# A nanobody against a helix-turn-helix domain: the interface, residue by residue

## The starting interface

The target is a helix-turn-helix domain protein from Eubacteriales, a member of a fold family best known for binding DNA. The binder is a nanobody of 119 residues. Both chains are numbered sequentially.

Target sequence: MKIKQDKRRFDFHDIGLAIKRAREASGMTQEQLAYIVDRAPRTIMYNENDGQHPSLNTFYQMVTMFDISVDQYFYPSKNKGTIP

Starting design: QVQLQESGGGLVQAGGSLRLSCAASGTTEPPIFMGWYRQAPGKQREWVAGIFAGGILAYADFVKGRFTISRDNAKNTVFLQMNSLKPEDTAVYYCNRIPRSGWDTPDPWGKGTQVTVSS

Structures and outcomes alike are computed: each shift in binding is a prediction, not a measurement.

In the starting model, the nanobody sits over a surface built from target helix residues such as A22, A25, Q32, M65 and F66, and from the loop residues G27, M28 and D67. From CDR1, binder I32 lies against target D67 and F33 against target S26. CDR2 covers the methionine-rich part: F52 touches S26, M28, M65 and F66, I56 rests on M65, and A53 both contacts M65 and pairs with it backbone to backbone. The backbone of Y59 hydrogen-bonds to target Q32, as does the side chain of D61. From CDR3, W103 spreads over A22, A25, S26 and F66 and hydrogen-bonds to the backbone of F66. Framework residues Y37 and W47 hydrogen-bond to the target backbone around S26.

## CDR1 and CDR2 over S26, M65 and Q32

The first candidate carries two mutations, F33→V in CDR1 and F52→L in CDR2. It scores far below the starting design, which remains the current lead. Both phenylalanines touch target S26, and F52 also reaches M28, M65 and F66. The smaller aliphatic replacements probably cover less of this surface, but the model gives them no dependable placement, and the two effects cannot be separated.

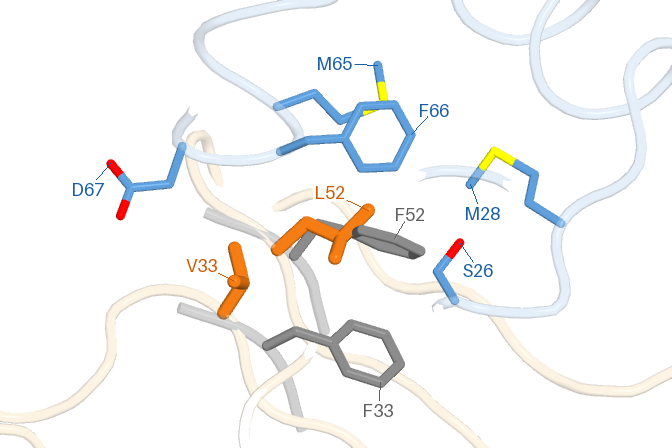
Close-up of F33→V and F52→L near target S26, M28, M65, F66 and D67, with the old side chains gray, the new ones orange and the target's residues blue. In every panel, a dashed line is a polar contact in that particular model; a bond that most other predictions lack is treated as absent in the text.

The next candidate has a single mutation in CDR2, I56→K. It is predicted to be strongly deleterious, and the lead is unchanged. I56 rests its nonpolar side chain on target M65. Lysine brings a positive charge to that nonpolar contact, a likely reason for the fall, although its own position is not reliably modelled.

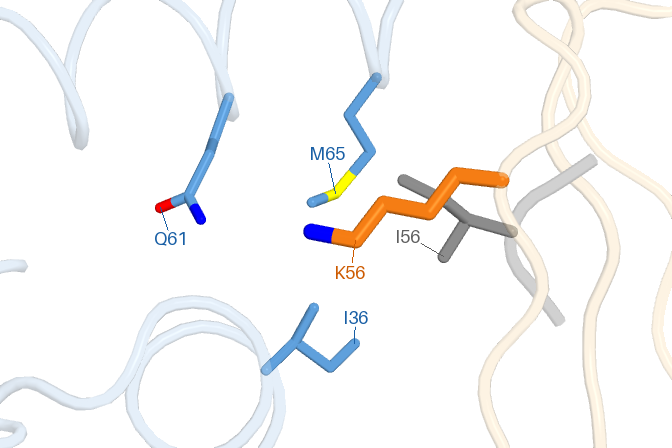
Close-up of I56→K near target I36, Q61 and M65.

Three CDR1 mutations follow together: T28→V, I32→R and F33→Y. Their combined effect is predicted to be neutral, so the starting design stays in place. Residue 28 has no steady target contact before or after. R32 keeps the contact with target D67 and adds a salt bridge, as suits a positive side chain beside an acidic one, while Y33 still lies against S26. Elsewhere, Y37 loses its hydrogen bond to the S26 backbone and D61 loses the one to Q32, which may offset the gain.

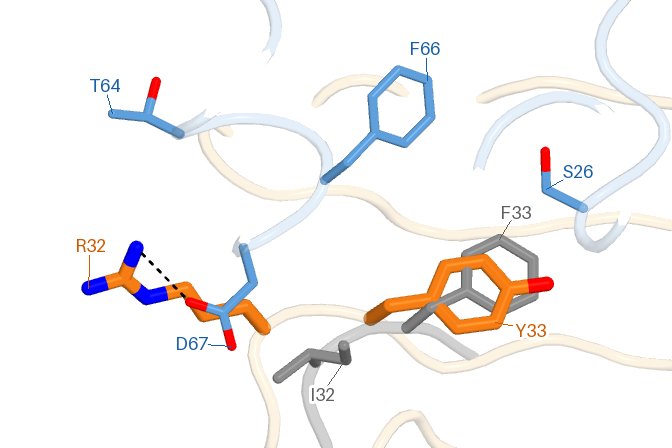
Close-up of I32→R and F33→Y near target S26, T64, F66 and D67.

Another candidate combines A58→L and Y59→W in CDR2 with R100→G in CDR3. Predicted affinity falls steeply, and the lead is kept. Before the change, A58 only grazes target M28 and I36, R100 only grazes D67, and the backbone of Y59 hydrogen-bonds to Q32. None of the three new residues is placed with confidence. The added bulk at 58 and 59 may disturb the fit, but nothing here isolates it from the loss of R100.

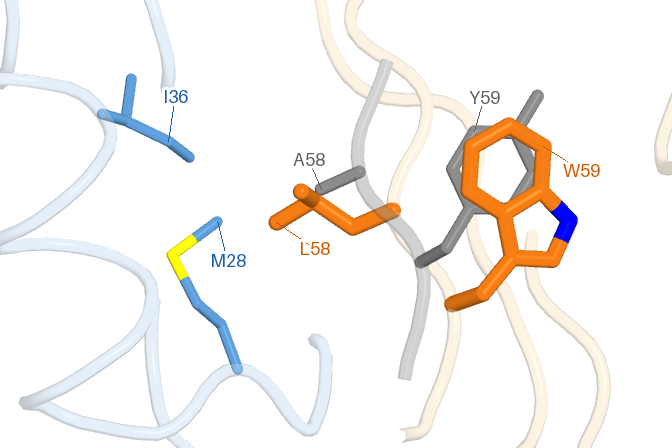
Close-up of A58→L and Y59→W near target M28 and I36.

## CDR3 and the acidic edge at D67

In CDR3, the single mutation W103→R is tested. The candidate is inferior by the score, and the starting design remains the lead. W103 covers target A22, A25, S26 and F66; R103 keeps a hydrogen bond to the F66 backbone and gains one to the D67 backbone, but gives up that broad contact. A charged, non-aromatic side chain is probably a poor substitute on this largely nonpolar patch, even though W47, A53 and A58 pick up new contacts nearby.

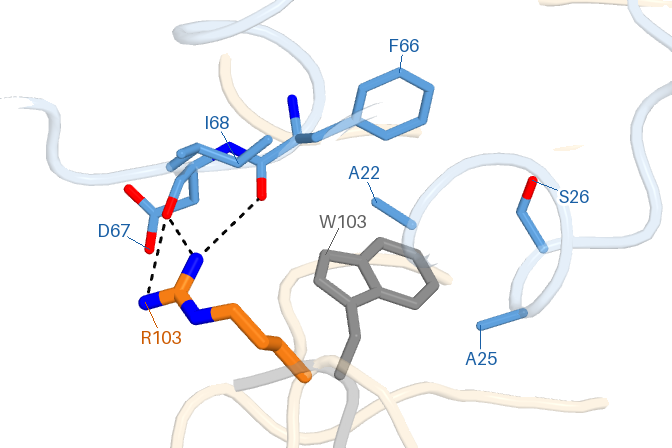
Close-up of W103→R near target A22, A25, S26, F66, D67 and I68.

I32→T in CDR1 is then paired with Y59→F in CDR2. The pair is predicted to impair binding, and the lead does not change. T32 still touches target D67 and now hydrogen-bonds to it, and binder R100 gains a salt bridge with the same residue. Against this, the backbone hydrogen bond from residue 59 to Q32 disappears, and F59 makes no steady contact. The polar gains at D67 seem not to compensate, though the cost cannot be assigned to either mutation.

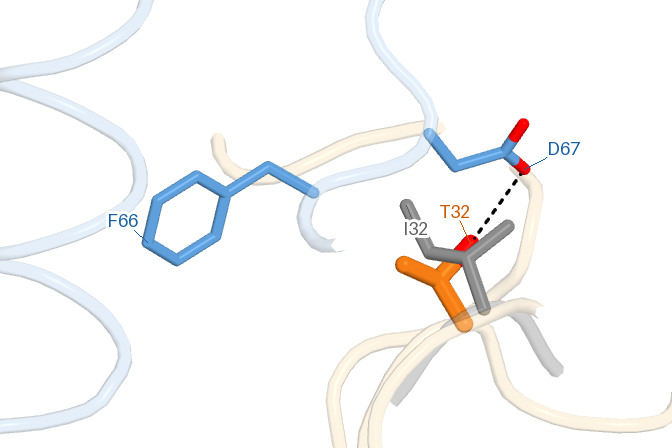
Close-up of I32→T near target F66 and D67.

The following candidate joins I32→R and F33→S in CDR1 to A53→S in CDR2. It scores below the current lead, which is retained. The original residues contact D67, S26 and M65 of the target respectively, and A53 also pairs with the M65 backbone. None of the replacements has a trustworthy modelled position. Serine offers much less nonpolar surface than phenylalanine, which may contribute, but the three changes remain entangled.

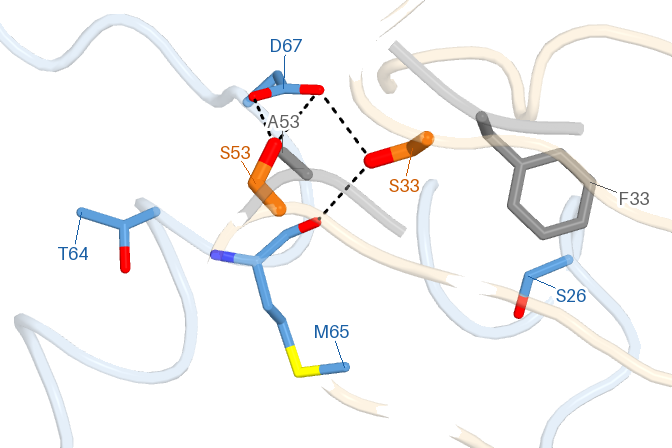
Close-up of F33→S and A53→S near target S26, T64, M65 and D67.

I32→R returns, now with R100→K and D107→P in CDR3. Binding is predicted to be about the same, and the lead stays as it was. R32 forms a salt bridge with target D67 and a hydrogen bond to its backbone. K100 grazes D67 much as R100 did, in keeping with their shared positive charge, and residue 107 has no steady contact in either form. The new polar contacts at D67 thus bring no predicted gain in this combination.

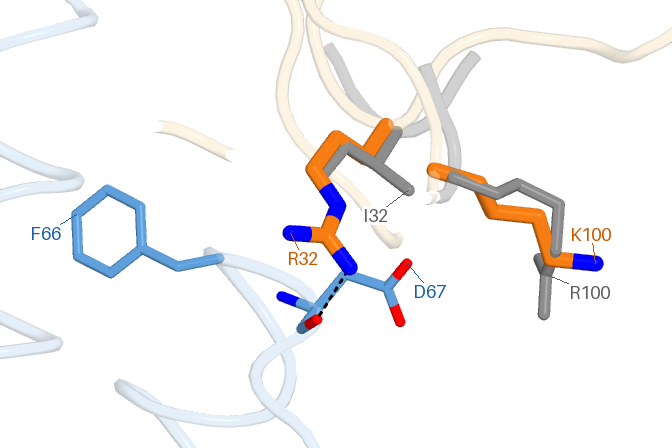
Close-up of I32→R and R100→K near target F66 and D67.

The same I32→R is next combined with W103→F. This candidate is predicted to be deleterious, and the starting design is carried on. R32 makes the same salt bridge and backbone hydrogen bond at target D67, yet F103 has no steady contact where W103 covered A22, A25, S26 and F66. Phenylalanine is aromatic but smaller, and probably cannot span the patch. Binder I98 moves onto A25, while the backbone hydrogen bond from Y59 to Q32 is lost.

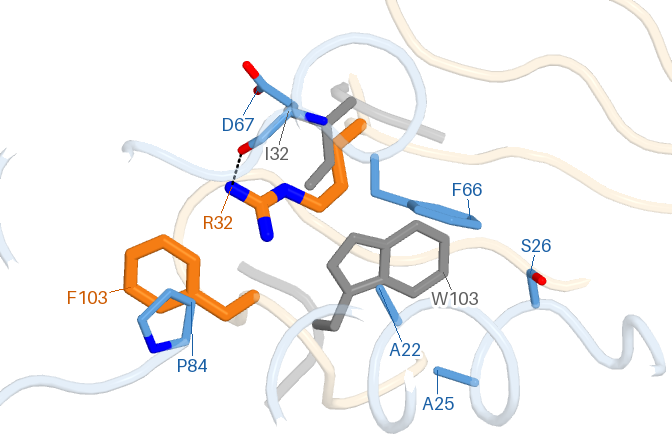
Close-up of I32→R and W103→F near target A22, A25, S26, F66, D67 and P84.

## CDR1 and CDR2 between S26 and T64

Three mutations come together in the next candidate: I32→R and F33→Y in CDR1, and G54→Y in CDR2. Predicted affinity rises, and this design becomes the current lead. R32 only grazes target F66 and D67 here. Y33 keeps its place against S26 and adds a hydrogen bond to the S26 backbone, which phenylalanine, lacking a hydroxyl, cannot make. Y54 supplies a side chain where glycine has none, and it lies against T64. W47 shifts from S26 to Q32. The improvement belongs to the trio, since no single member is isolated.

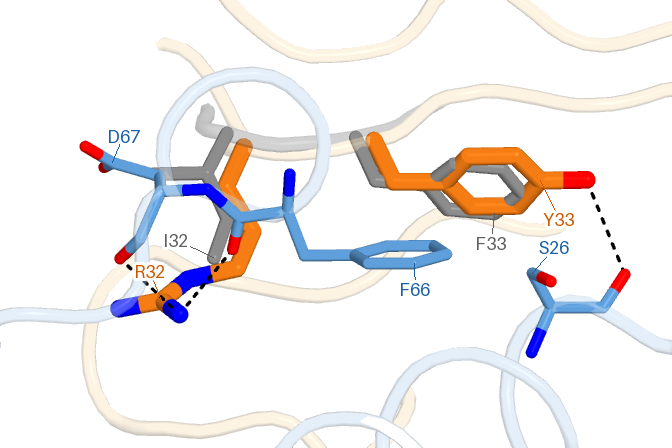
Close-up of I32→R and F33→Y near target S26, F66 and D67.

From this lead, Y33→G in CDR1 is tried with D107→P in CDR3. The candidate scores far below the lead, which is kept. Y33 holds target S26 by contact and by a hydrogen bond to its backbone, and glycine has no side chain to do either. Residue 107 has no steady contact beforehand, so the loss at 33 is the likelier cause, though the modelled pose is too uncertain to confirm it.

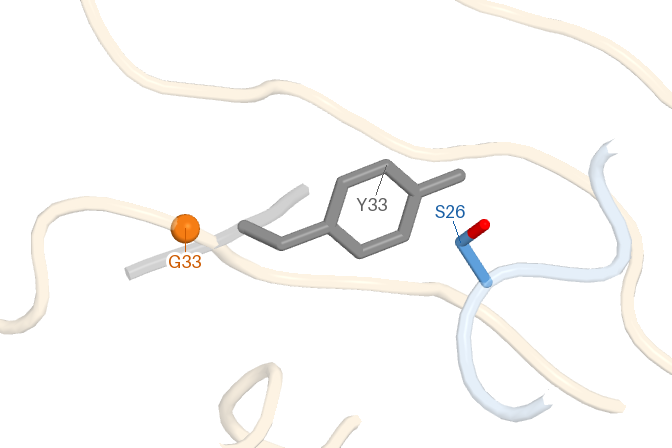
Close-up of Y33→G near target S26.

A53→L in CDR2 and W103→F in CDR3 are then made together. They are predicted to impair binding severely, and the lead stands. A53 pairs backbone to backbone with target M65 and touches D67; W103 covers A22, A25, S26 and F66. The model settles on no clear position for either replacement. One side chain grows and the other shrinks, so both fits may suffer, in proportions this candidate cannot show.

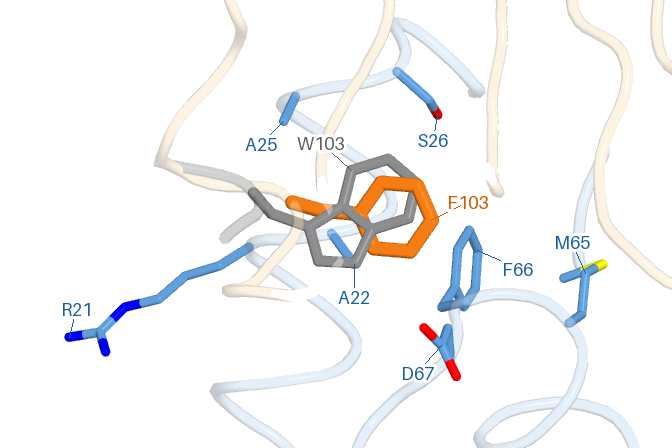
Close-up of W103→F near target R21, A22, A25, S26, M65, F66 and D67.

T28→V in CDR1 is now tested alone. It is predicted to be beneficial, and the design with V28 becomes the current lead. Neither threonine nor valine at 28 has a steady target contact. Elsewhere, R32 now rests against target D67 and D61 hydrogen-bonds to Y35. Any benefit is therefore presumably indirect, and the contacts do not show how it arises.

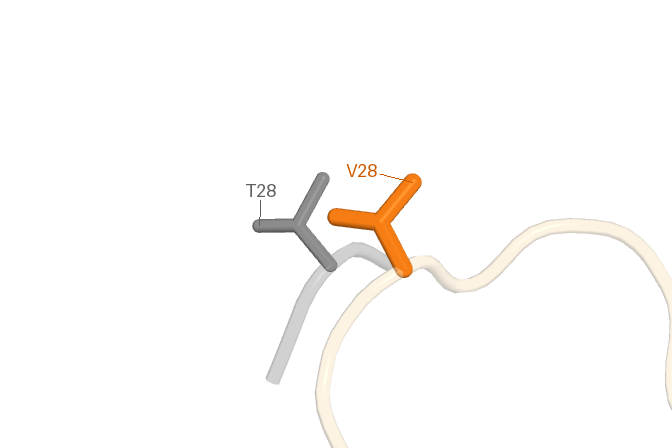
Close-up of T28→V, with no target residue close enough to be drawn.

## Around D67, A25 and M65

The next candidate reverts two positions, R32→I and Y54→G, and adds T105→E in CDR3. It is far inferior by the score, and the lead is unchanged. R32 has a salt bridge with target D67, and Y54 touches T64 and D67 and hydrogen-bonds to the latter. I32 keeps only the contact with D67, and G54 reaches nothing. Losing these polar links to an acidic residue plausibly weakens the fit. E105 makes no steady contact, but its added negative charge cannot be excluded as a factor.

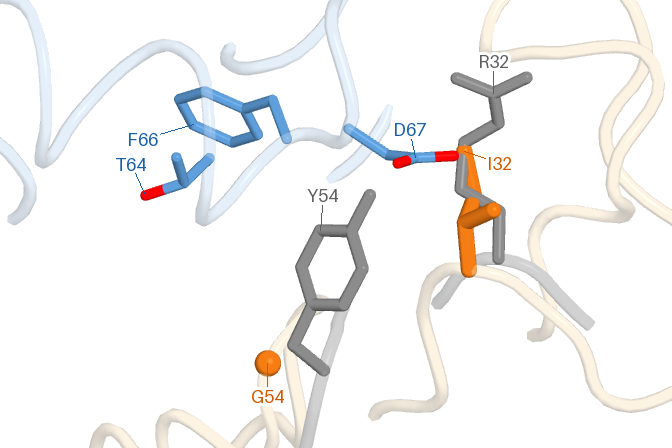
Close-up of R32→I and Y54→G near target T64, F66 and D67.

I98→M in CDR3 comes next, on its own. Predicted affinity falls sharply, and the lead remains. Both side chains are nonpolar and both lie against target A25, so the direct contact does not explain the drop. Y54 loses its contact and hydrogen bond with D67, and D61 loses its hydrogen bond to Y35. Methionine's longer, more flexible side chain may disturb the surrounding arrangement.

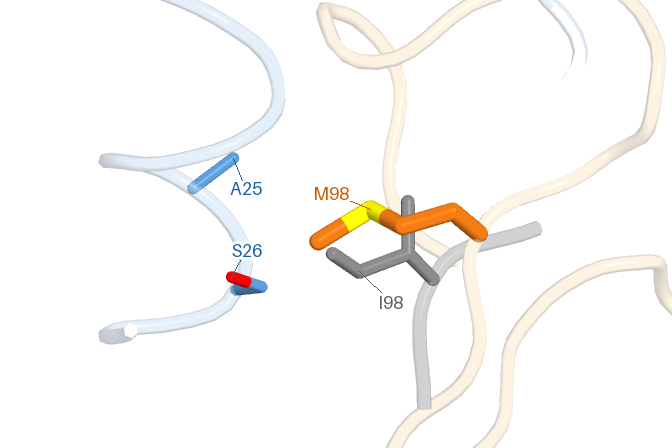
Close-up of I98→M near target A25 and S26.

The CDR2 mutation A53→L is also examined alone. It is predicted to be strongly deleterious, and the lead is kept. L53 retains the backbone pairing with target M65 and the contact with D67, and even touches the M65 side as well. More contact does not mean a better result here. The larger side chain probably forces an adjustment, and W47 does move from Q32 back to S26.

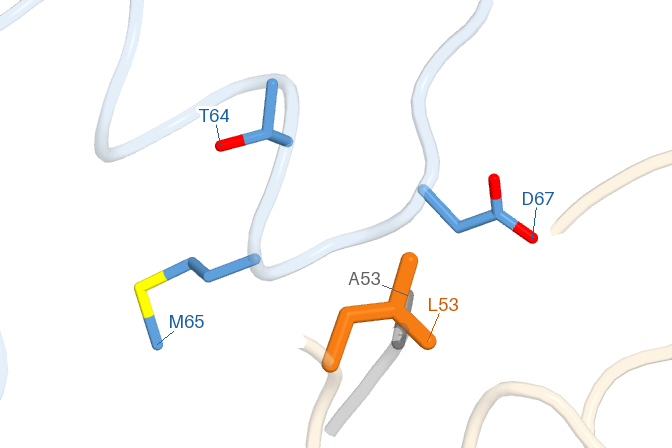
Close-up of A53→L near target T64, M65 and D67.

## The outer part of CDR3 and the rim of CDR2

Two CDR3 mutations, D104→N and D107→T, are made together. The candidate scores above the current lead and replaces it. D104 only grazes target R21, N104 has no steady contact, and residue 107 has none in either form. Both changes remove a negative charge, which may matter at a distance, but the contacts do not account for the gain or divide it between the two.

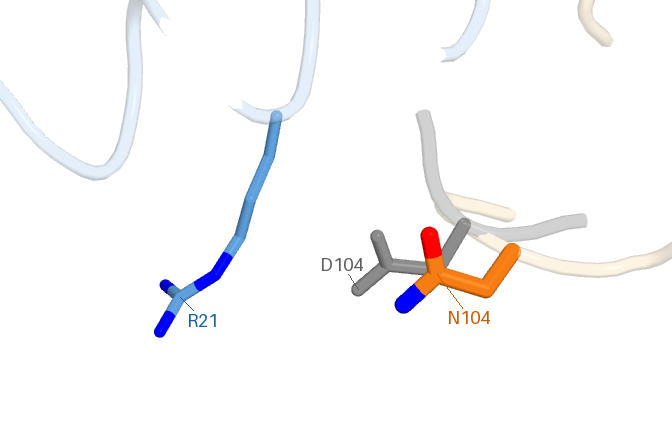
Close-up of D104→N near target R21.

Three aromatic replacements follow: Y54→F and Y59→F in CDR2, and I98→F in CDR3. Together they are predicted to be highly deleterious, and the lead is retained. F54 still lies against target T64, but without a hydroxyl it cannot keep the hydrogen bond to D67. F59 loses a slight contact with Y35 and I36, while F98 still touches A25. W47 also gives up its backbone hydrogen bond to Q32. The share of each mutation is unresolved.

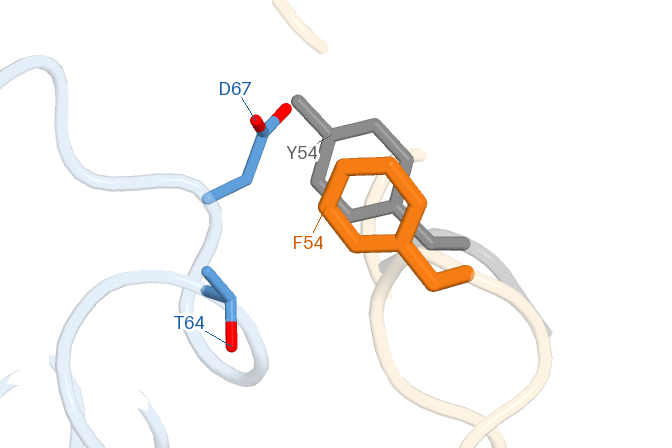
Close-up of Y54→F near target T64 and D67.

R100→K in CDR3 is then tested by itself. The score barely moves, and the lead is not replaced. Neither side chain has a steady target contact in this context, and both are positively charged, which fits the neutral result. Y33 loses its hydrogen bond to the S26 backbone in the model, with no clear predicted cost.

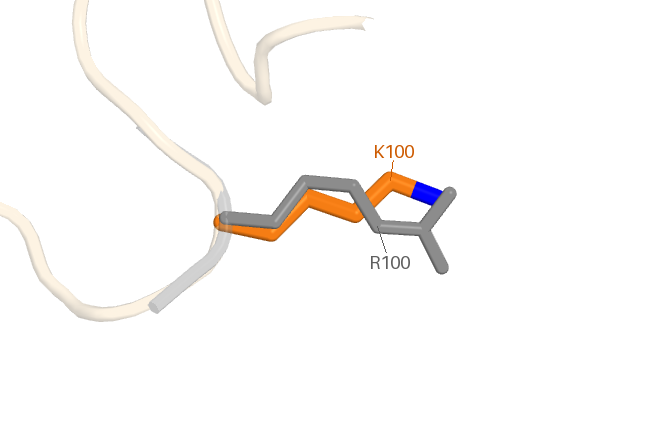
Close-up of R100→K, with no target residue close enough to be drawn.

## What this target wants from a binder

The best design overall is the one that gained D104→N and D107→T. It also carries T28→V, I32→R, F33→Y and G54→Y, and it scores far above the starting design, with moderate confidence in its predicted interface.

Final design: QVQLQESGGGLVQAGGSLRLSCAASGTVEPPRYMGWYRQAPGKQREWVAGIFAYGILAYADFVKGRFTISRDNAKNTVFLQMNSLKPEDTAVYYCNRIPRSGWNTPTPWGKGTQVTVSS

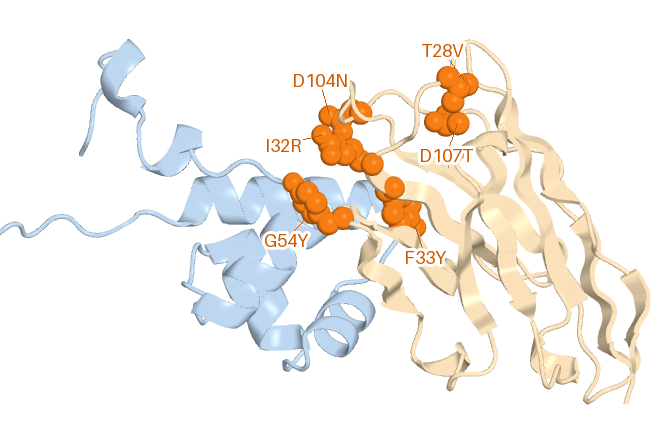
The whole final complex, with the target pale blue, the binder pale orange and the side chains that differ from the start shown as orange spheres.

The predictions favor a nonpolar core with polar contacts at its edge. At the core, isoleucine at 56 suits target M65, and lysine there is to be avoided. Position 53 favors alanine: leucine alone is strongly unfavorable, and serine appears only in a poor combination. Position 98 favors isoleucine over methionine, although both reach A25. Position 103 wants tryptophan, since arginine alone and phenylalanine in two combinations all score lower. F52 is best kept, with the caution that its leucine variant was tested only alongside F33→V.

At the edge, tyrosine at 33 can hold S26 by contact and through its backbone, while valine, serine and glycine all occur in losing combinations. Tyrosine at 54 reaches T64 and D67, and both glycine and phenylalanine there accompany large losses, again with other changes. Arginine at 32 suits the acidic D67, but its salt bridge is no guarantee: designs containing it range from worse to better than their lead. Y59 is prudently left alone, as every candidate that alters it fares worse, always in company.

Away from direct contact, valine at 28 is favored in the improved background, and removing the acids at 104 and 107 together helps, both for reasons the contacts leave open. Lysine and arginine at 100 appear interchangeable. The broader lesson is to preserve the close nonpolar fit first, then add polar reach towards S26 and D67, and not to take a higher number of contacts as proof of a better binder.